# Mutations in an antibody Fv against a Paenibacillus chaperone-like protein

The target is an LpdD-like chaperone-like domain-containing protein from Paenibacillus.

Target sequence: MSSWKVPEQAIQCRVTAIGRDWLIVLTGGDKESDHHIGAISTIYRDLETEEPQVMTQSIPGHKEHLLTEDMAQEAAQVLNGNITIIAGVHFDHLKKEQIAEVVDASWQVFRSTLYKHLNHN

Starting Fv, numbered sequentially along each chain: VH: QVQLVQSGAEVKKPGSSVKVSCKASGDILNTYYTSWVRQAPGQGLEWMGGIVPYNGKTNYAPKFQDTVTITADKSTNTVYMEMRSLRSEDTAVYYCASLFFWLDDPDVFSPWGQGTLVTVSS VL: QSALTQPASVSGSPGQSITISCTGTSSEVGNSSLISWYQQHPGKAPKLMIFDVNERPSGVSNRFSGSKSGNTASLTISGLQVEDEADYYCSSFRLSNYASVFGGGTKLTVL

The two are predicted to dock like this:
Amino acid sequence: MSSWKVPEQAIQCRVTAIGRDWLIVLTGGDKESDHHIGAISTIYRDLETEEPQVMTQSIPGHKEHLLTEDMAQEAAQVLNGNITIIAGVHFDHLKKEQIAEVVDASWQVFRSTLYKHLNHN
Amino acid sequence: QVQLVQSGAEVKKPGSSVKVSCKASGDILNTYYTSWVRQAPGQGLEWMGGIVPYNGKTNYAPKFQDTVTITADKSTNTVYMEMRSLRSEDTAVYYCASLFFWLDDPDVFSPWGQGTLVTVSS
Amino acid sequence: QSALTQPASVSGSPGQSITISCTGTSSEVGNSSLISWYQQHPGKAPKLMIFDVNERPSGVSNRFSGSKSGNTASLTISGLQVEDEADYYCSSFRLSNYASVFGGGTKLTVL
């Protein structure tokens, strides 16, 4: 392992029910005041085909849609209704070798929060 | 930018194993993901599997799950692909390819090694 | 394991535009943005031309562009040049489990 790990609580995830639908917000960074949104993905069932469809919007220069698209599809396996995932993950001054740790920690926090939410409901 | 240099060509007999190396010119911890892709003569590219060097996590195409092992050695900046129980149809050029990107940076690049010809014949 | 579907060959004349298609499932293409395109000249390693559906890495000509509609991704080469003659592969990569798949490849001939 390299020496650097994402600091405790530097990545946060919240799951909010909106009626029968869900909003999941994943944010992370060095300081909470520096958090900002990079992408949004919504998964829903197409009215005519009933197949899952993902709509995504990204802020230019950001790649968090690579997280939100997959997270939306995973959340839809365990939640019903329309699901919107919002993500923004930014760590200033990180060496590029740490991108895999940031991605891994983001998934860990997302999954932990999602499944903990299911156990409490 | 990072360059990938692979070990030299190999001639192997059926049933044996081969271990191909892929050495990065920079710290492989900067690599998000390194994959192995093979190309049989006259054929297309076939993904075999890959590794995240930072944490050692791997995934393999189902076809290769039982015969291929991918590892990374951080101290030498080298990724290895070992294939066991070689057959003549495993004759191919084997490439390593890395992927570098960051979530809040538009830049991306994916260097490929020069390829390693592995010939399996009796 | 499935492969993404590409036409076996396409051809064009210098100066024209051509498009190469890449079709897969919704999980491979329709609902994913991590679609890439690679160029491979004979005897050479592939080179990344398009990442993330439509992003060009530094050093790639703006004659190369990518798009996606439904379950089909497309590579478009405008102002076709003789040196564009090569094999072209699409790929789909999933960040959550590091799974990847390539298309079967398309031979581009410049006449």
């Amino acid at each position: 392992m390299s020496s650097w790990k994402v600091p405790e609580q530097a990545i946060q995830c919240r799951v909010t029910a909106i009626g029968r639908d869900w909003l999941i917000v994943l944010t992370g960074g060095d300081k909470e005041s520096d958090h900002h949104i990079g992408a949004i993905s919504t998964i829903y069932r197409d009215l005519e085909t009933e197949e899952p469809q993902v709509m995504t919007q990204s802020i230019p220069g950001h790649k968090e849609h690579l997280l939100t698209e997959d997270m939306a599809q995973e959340a839809a396996q365990v939640l019903n209704g329309n699901i919107t995932i919002i993500a923004g993950v930014h760590f200033d001054h990180l060496k590029k070798e740490q991108i895999a740790e940031v991605v891994d920690a983001s998934w860990q926090v997302f999954r932990s929060t999602l499944y903990k939410h299911l156990n409490h409901n | 930018q990072v360059q990938l240099v692979q070990s030299g060509a190999e001639v192997k007999k059926p049933g044996s194993s081969v271990k191909v190396s892929c050495k990065a010119s920079g710290d492989i911890l900067n690599t998000y993901y390194t994959s192995w892709v093979r190309q049989a003569p006259g054929q297309g590219l076939e993904w075999m599997g890959g590794i995240v060097p930072y944490n050692g996590k791997t995934n393999y195409a189902p076809k290769f799950q039982d015969t291929v092992t991918i590892t990374a050695d951080k101290s030498t900046n080298t990724v290895y692909m070992e294939m066991r129980s070689l057959r003549s149809e495993d004759t191919a050029v084997y490439y390593c390819a890395s992927l570098f990107f960051w979530l809040d940076d538009p830049d991306v690049f994916s260097p490929w090694g020069q390829g390693t010809l592995v010939t399996v014949s009796s | 394991q499935s492969a993404l579907t590409q036409p076996a060959s396409v051809s064009g004349s210098p100066g024209q535009s051509i498009t190469i298609s890449c079709t897969g499932t919704s999980s491979e293409v329709g609902n994913s943005s991590l679609i890439s395109w690679y160029q491979q000249h004979p005897g050479k390693a592939p080179k990344l031309m398009i990442f993330d559906v439509n992003e060009r890495p530094s050093g790639v000509s703006n004659r190369f562009s990518g798009s996606k509609s439904g379950n089909t991704a497309s590579l478009t080469i405008s102002g076709l040049q003789v040196e564009d003659e090569a094999d072209y592969y699409c790929s789909s990569f999933r960040l959550s489990n590091y799974a990847s798949v390539f298309g079967g490849g398309t031979k581009l001939t410049v006449l």

All structures and outcomes below are computed predictions, unverified by measurement.

## Trial 1

Heavy-chain Y54K and F101M accompany light-chain D52Q and R94Y. Heavy-chain Tyr54 hydrogen-bonds to the target's Trp4 backbone, and Phe101 lies against target Lys63. Light-chain Asp52 hydrogen-bonds to target His65, and Arg94 forms a salt bridge with target Asp70.

Once these mutations are introduced, the predicted interaction weakens greatly relative to the starting design. The variant cannot be placed reliably, but losing polar anchors on both chains is a plausible cause.

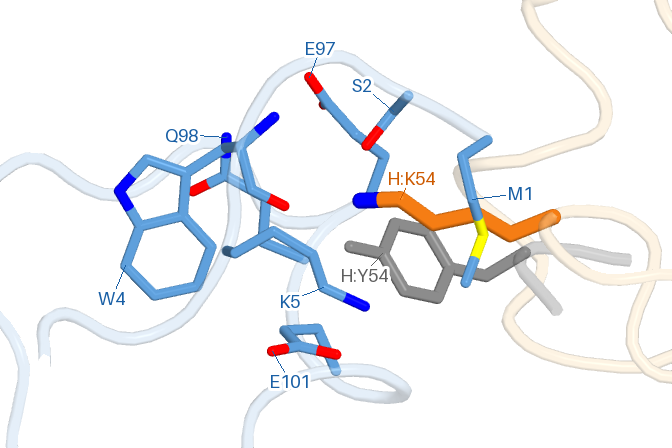
Heavy-chain Y54K, overlaid on the earlier pose near target Trp4, Glu97 and Glu101, with the old side chain gray, the new one orange and target residues blue. Here and below, any dashes link polar atoms that lie close in one sampled model; the text goes by what most predictions agree on, which may be fewer bonds.

## Trial 2

Heavy-chain L29K, P106Y and D107Q accompany light-chain R94K. Heavy-chain Leu29 touches target Glu97, Pro106 meets target Gly61 and Lys63, and Asp107 grazes that lysine. Light-chain Arg94 pairs with target Asp70.

Predicted binding falls far below that of the starting design. No dependable pose emerges, though replacing a rigid proline with a bulky tyrosine may disturb CDR-H3.

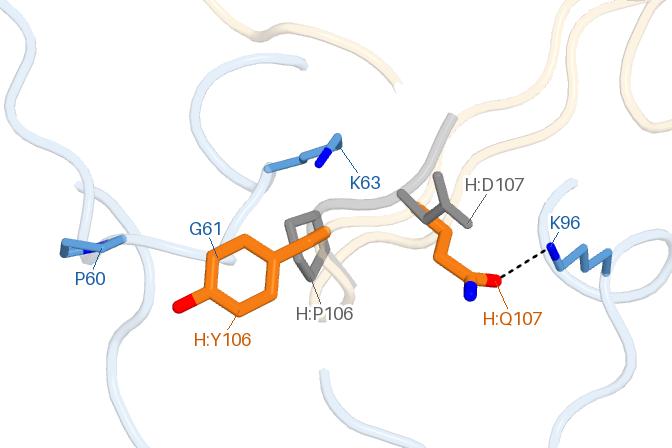
Heavy-chain P106Y and D107Q near target Pro60, Gly61 and Lys63.

## Trial 3

The mutations are heavy-chain W102S and L103F with light-chain N31T. In CDR-H3, Trp102 covers target Leu94, Lys96 and Ile99, while Leu103 contacts target Lys63, Glu64, Leu67, Val89 and Ile99. Light-chain Asn31 hydrogen-bonds to the backbone of target Pro52 and Val54.

The model flags a loss of affinity. Heavy-chain Ser102 retains only target Ile99, and Phe103 trades target Val89 and Ile99 for Val103. Light-chain Thr31 misses both backbone bonds, which may contribute to the loss.

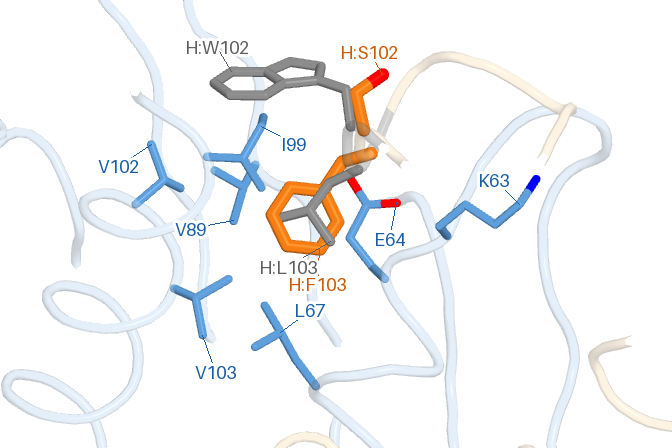
Heavy-chain L103F and W102S near target Lys63, Leu67, Ile99 and Val103.

## Trial 4

Heavy-chain L103F and D104E accompany light-chain L34F. Heavy-chain Leu103 sits among target Leu67, Val89 and Ile99, and Asp104 hydrogen-bonds to target His90. Light-chain Leu34 rests on target Leu66.

With these mutations, the predicted interaction persists essentially unaltered, and the starting design stays. The longer heavy-chain Glu104 keeps its bond and reaches target His62, while light-chain Phe34 still meets target Leu66. CDR-H3 loses its hold on target Gly61, so gains and losses may cancel.

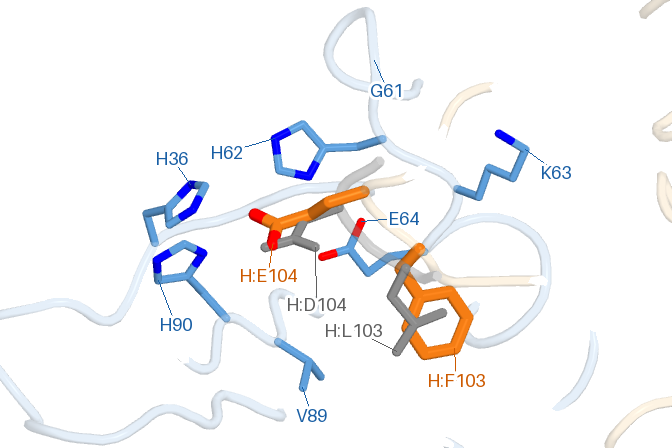
Heavy-chain L103F and D104E near target His62, Lys63, Val89 and His90.

## Trial 5

Heavy-chain L29S, Y32F and P106D accompany light-chain L34F. Heavy-chain Leu29 touches target Glu97, Tyr32 covers target Ile99, Ala100 and Val103, and Pro106 meets target Gly61 and Lys63. Light-chain Leu34 contacts target Leu66.

Predicted binding rises, making this the best design so far. Both phenylalanines keep their predecessors' nonpolar contacts, and heavy-chain Asp106 keeps a backbone bond to target Lys63. Heavy-chain Asn55 gains a hydrogen bond to target Glu101. Removing leucine from beside a charged residue and a hydroxyl from a nonpolar patch may help, but neither effect is isolated.

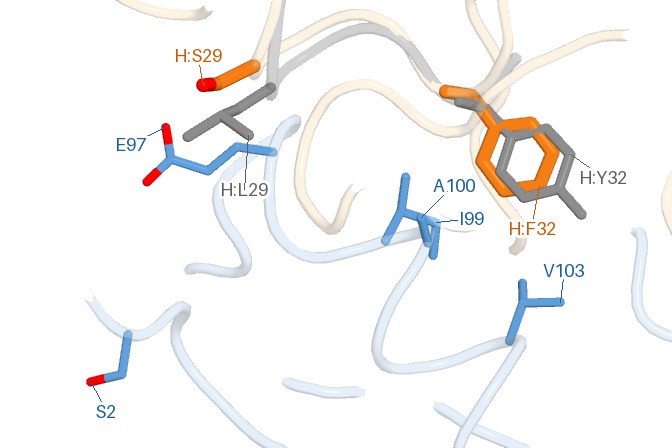
Heavy-chain Y32F and L29S near target Glu97, Ile99, Ala100 and Val103.

## Trial 6

Heavy-chain W102S, L103F and D104E all lie in CDR-H3. Here Trp102 touches target Lys96, Leu103 contacts target Lys63 and Leu67, and Asp104 bonds to target His90.

The model flags an affinity gain, and all three mutations are carried forward. Heavy-chain Phe103 extends to target Glu64, Val89 and Val103, probably filling this largely hydrophobic site better, while Ser102 makes little contact. Heavy-chain Glu104 keeps its bond despite approaching the like-charged target Glu64. Each mutation appeared earlier without a gain, so their value seems to depend on context.

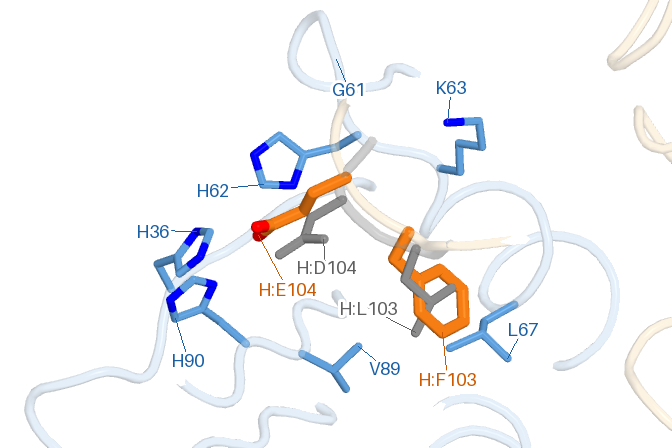
Heavy-chain L103F and D104E near target His62, Leu67, Val89 and His90.

## Trial 7

Heavy-chain Y54F accompanies light-chain N31S, S96A and Y98V. Heavy-chain Tyr54 bonds to the target's Trp4 backbone. Light-chain Asn31 bonds to target Pro52 and Val54, Ser96 contacts target Trp107 and Arg111, and Tyr98 bonds to target Asp104.

Once these are introduced, the predicted interaction weakens sharply against the best design so far. The pose is uncertain, but every mutation removes or shortens a polar group, probably costing hydrogen bonds.

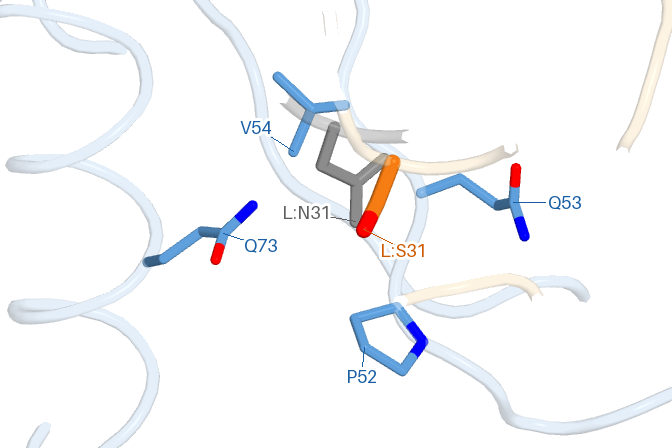
Light-chain N31S near target Pro52, Gln53, Val54 and Gln73.

## Trial 8

Heavy-chain F101Y accompanies light-chain S26A and D52N. Heavy-chain Phe101 lies against target Lys63, Leu66 and Ile99. Light-chain Ser26 grazes target Gln73, and Asp52 bonds to target His65.

Predicted binding drops far below the best design so far, with no reliable placement. An added hydroxyl among nonpolar residues, or the loss of an acid near the target's Lys63 and His65, could be responsible.

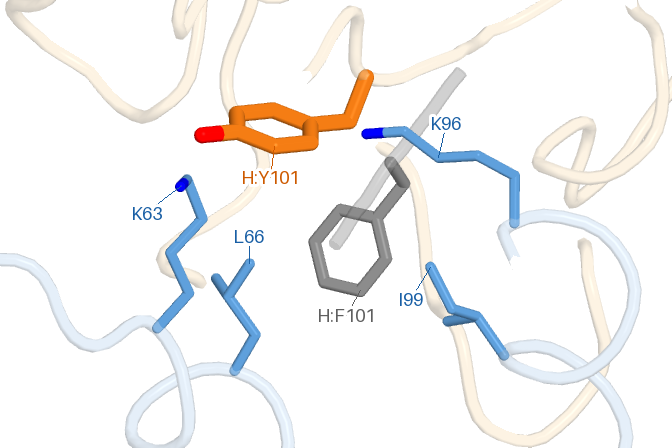
Heavy-chain F101Y, overlaid on the earlier pose near target Lys63, Leu66 and Ile99.

## Trial 9

Heavy-chain Y54L accompanies light-chain S32R, S33D and Y98F. Heavy-chain Tyr54 bonds to target Trp4. Light-chain Ser32 hydrogen-bonds to target Asp70 and Gln73, Ser33 to target Glu69, and Tyr98 to target Asp104.

The model flags a large affinity loss and yields no trustworthy pose. All four hydroxyls disappear, and light-chain Asp33 would probably repel target Glu69.

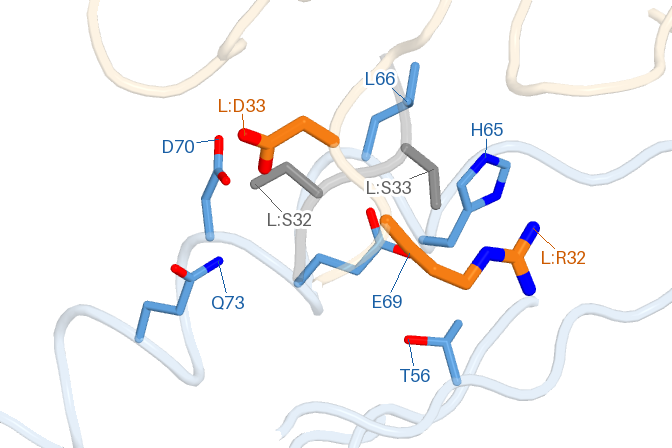
Light-chain S32R and S33D near target Glu69, Asp70 and Gln73.

## Trial 10

Heavy-chain T34I and N55L accompany light-chain E55D. Heavy-chain Asn55 hydrogen-bonds to target Glu101 and Asp104. Neither heavy-chain Thr34 nor light-chain Glu55 touches the target consistently.

With these mutations, the predicted interaction strengthens, and the variant becomes the best design so far. Heavy-chain Leu55 rests on target Ala100 and Asp104, while Ile34 still makes no steady contact. Light-chain Asp55 forms a salt bridge with target Lys63, and heavy-chain Phe103 gains target Ile99 and Val102. Charge pairing and added nonpolar contact may both contribute.

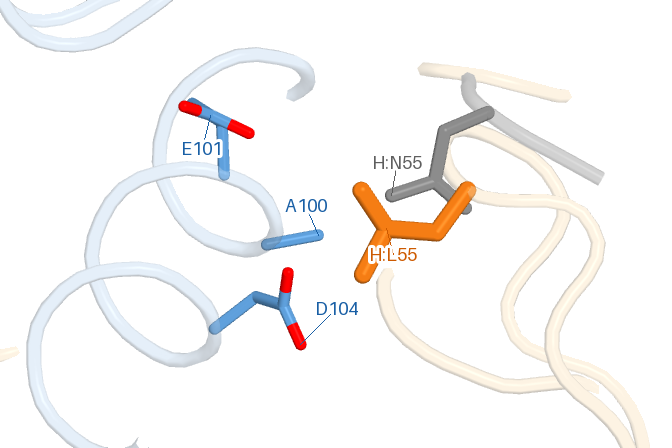
Heavy-chain N55L near target Ala100, Glu101 and Asp104.

## Trial 11

Heavy-chain F101G accompanies light-chain S33G and L95M. Heavy-chain Phe101 covers target Leu66, Ile99 and Val103. Light-chain Ser33 bonds to target Glu69, and Leu95 contacts target Leu66, Asp70 and Trp107.

Predicted binding is far down on the best design so far. Both glycines largely lose contact, and heavy-chain Phe103 loses its backbone bond to target Lys63. Light-chain Met95 reaches target Val103, which apparently cannot offset the missing ring and hydrogen bonds.

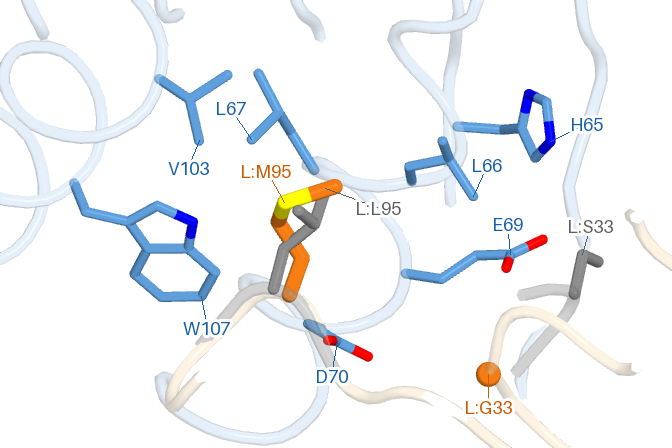
Light-chain L95M and S33G near target Leu66, Glu69 and Val103.

## Trial 12

Heavy-chain V52L and Y54K accompany light-chain F34Y and Y98D. Heavy-chain Val52 grazes target Ala100, and Tyr54 contacts target Ser3, Trp4, Glu97 and Glu101. Light-chain Phe34 rests on target Leu66, and Tyr98 brushes target Val103 and Asp104.

A large affinity loss is predicted, and the pose is unresolved. Lysine might be expected to suit the target's glutamates, but perhaps cannot replace the tyrosine ring and hydroxyl. Light-chain Asp98 could also repel target Asp104.

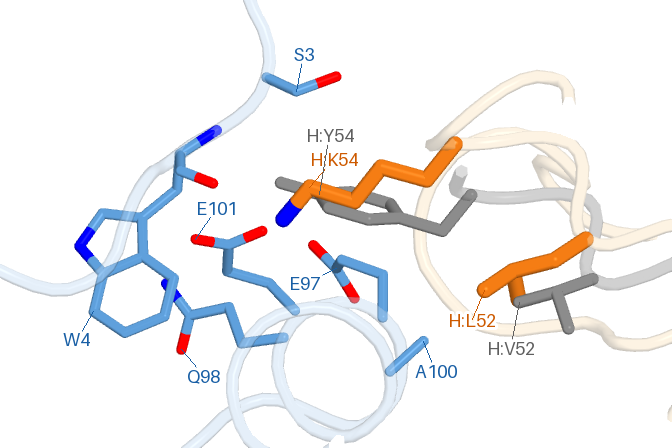
Heavy-chain Y54K and V52L, overlaid on the earlier pose near target Trp4, Ala100 and Glu101.

## Trial 13

Heavy-chain D105S accompanies light-chain R94E and S96Y. Heavy-chain Asp105 bonds to the target's Gly61 backbone and pairs with target Lys63. Light-chain Arg94 pairs with target Asp70, and the Ser96 backbone bonds to target Asp70 and Arg111.

Once these are introduced, the predicted interaction weakens greatly. Both salt bridges vanish, and light-chain Tyr96 touches target Asp70 and Trp107 without the backbone bonds. Lost charge complementarity is a likely cause.

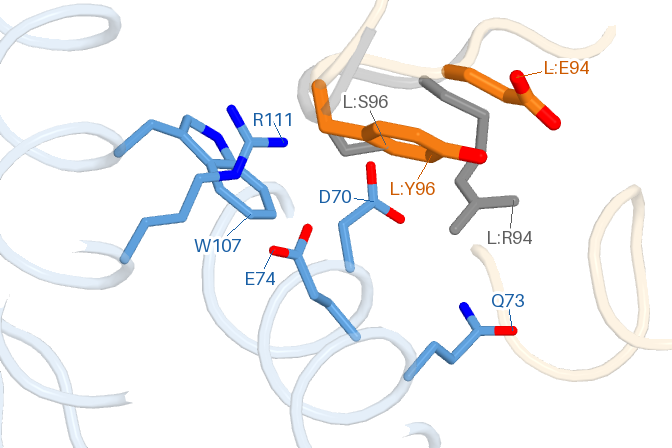
Light-chain S96Y and R94E near target Asp70, Trp107 and Arg111.

## Trial 14

Heavy-chain F32I accompanies light-chain N31H and R94T. Heavy-chain Phe32 covers target Ile99, Ala100 and Val103. Light-chain Asn31 bonds to target Pro52, Val54 and Gln73, and Arg94 pairs with target Asp70.

Predicted binding falls well below the best design so far. Heavy-chain Ile32 retains only target Ile99, light-chain His31 bonds only to target Pro52, and light-chain Thr94 forms no salt bridge. The large drop probably combines these losses.

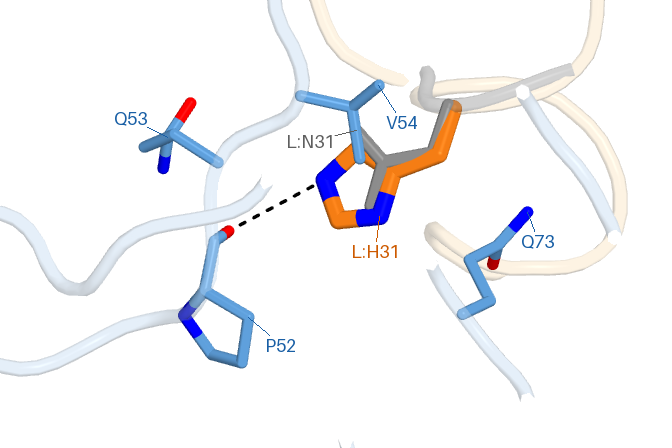
Light-chain N31H near target Pro52, Gln53, Val54 and Gln73.

## Trial 15

Heavy-chain Y54H and F103L accompany light-chain S96G and Y98F. Heavy-chain Tyr54 bonds to target Trp4, and Phe103 contacts target Val89, Ile99, Val102 and Val103. Light-chain Ser96 meets target Asp70, Trp107 and Arg111, while Tyr98 grazes target Val103 and Asp104.

The model flags a large affinity loss. Heavy-chain His54 touches only target Glu101, and Leu103 trades the hydrophobic cluster for target Leu67. Light-chain Gly96 retains only target Arg111, and Phe98 loses contact. The smaller side chains probably leave the interface underfilled.

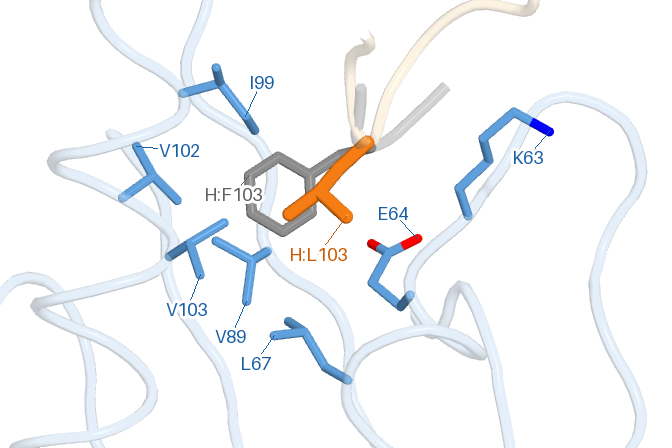
Heavy-chain F103L near target Leu67, Val89, Ile99, Val102 and Val103.

## Trial 16

Heavy-chain L55R accompanies light-chain D52N and R94K. Heavy-chain Leu55 rests on target Ala100 and Asp104. Light-chain Asp52 now pairs with target Lys63, and Arg94 with target Asp70.

With these mutations, the predicted interaction weakens sharply. Heavy-chain Arg55 touches target Asp104 without a salt bridge and loses target Ala100. Light-chain Lys94 keeps its bridge, whereas Asn52 only hydrogen-bonds to target His65. Reduced nonpolar contact and the missing acid may both matter.

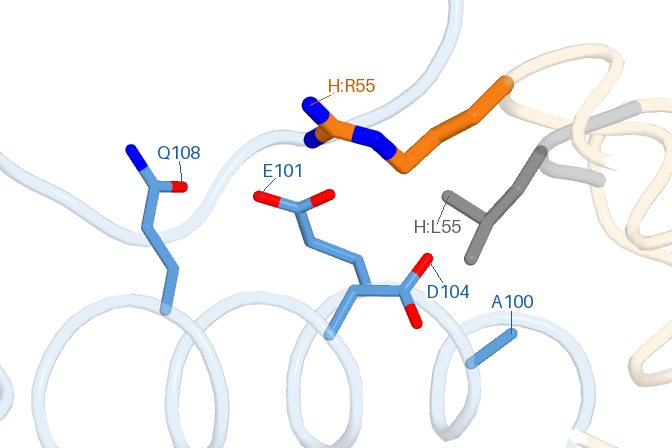
Heavy-chain L55R near target Ala100, Glu101 and Asp104.

## Trial 17

The mutations are light-chain S27D, F34V and L95I. Ser27 grazes target Gln73, Phe34 and Leu95 contact target Leu66, and the Leu95 backbone bonds to target Asp70 and Trp107.

Predicted binding is far below the best design so far. Light-chain Asp27 and Val34 keep the same partners, but Ile95 loses target Leu66 and Trp107 while gaining Leu67 and Val103. Heavy-chain Glu104 loses its bond to target His90. Branching near the backbone may shift the fit, though the contacts do not fully explain so large a drop.

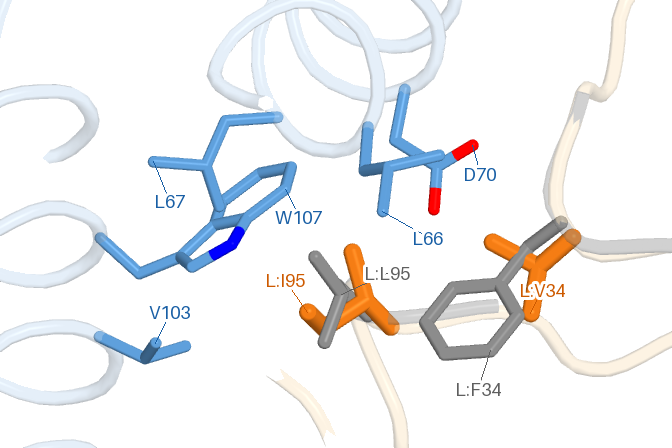
Light-chain L95I and F34V near target Leu66, Leu67, Asp70 and Trp107.

## The final design and what the target favors

The best design overall comes from trial 10, with a confidently modelled interface and far better predicted binding than the start. It carries heavy-chain L29S, Y32F, T34I, N55L, W102S, L103F, D104E and P106D, and light-chain L34F and E55D.

Final sequence: VH: QVQLVQSGAEVKKPGSSVKVSCKASGDISNTFYISWVRQAPGQGLEWMGGIVPYLGKTNYAPKFQDTVTITADKSTNTVYMEMRSLRSEDTAVYYCASLFFSFEDDDVFSPWGQGTLVTVSS VL: QSALTQPASVSGSPGQSITISCTGTSSEVGNSSFISWYQQHPGKAPKLMIFDVNDRPSGVSNRFSGSKSGNTASLTISGLQVEDEADYYCSSFRLSNYASVFGGGTKLTVL

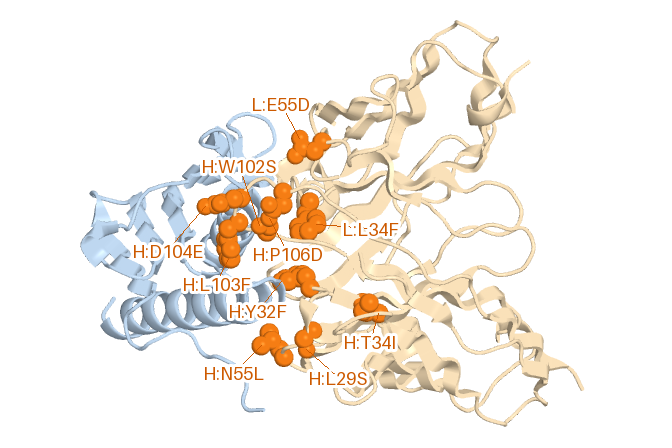
The final complex, with the target pale blue, the binder pale orange and side chains that differ from the start as orange spheres.

Because mutations come in groups, individual preferences are inferences. The predictions favor covering the target's hydrophobic Leu66, Val89, Ile99, Ala100, Val102 and Val103 with phenylalanines at heavy-chain 32, 101 and 103 and light-chain 34, supported by leucines at heavy-chain 55 and light-chain 95.

Around this patch, they favor complementary charges: heavy-chain Asp105 and light-chain Asp52 and Asp55 for target Lys63, light-chain Arg94 for target Asp70, and heavy-chain Lys57 for target Asp104. Hydrogen bonds complete the interface, from heavy-chain Tyr54 to target Trp4, heavy-chain Glu104 to target His90, light-chain Asn31 to target Pro52 and Val54, light-chain Ser33 to target Glu69, and the light-chain Ser96 backbone to target Asp70 and Arg111.

The predictions disfavor shrinking the phenylalanines or adding hydroxyls to them, neutralizing the salt bridges, and placing acids against target Glu69 or Asp70. Every variant that replaces heavy-chain Tyr54 or light-chain Asn31, Asp52 or Arg94 is predicted to bind less well, even when the substitution is conservative.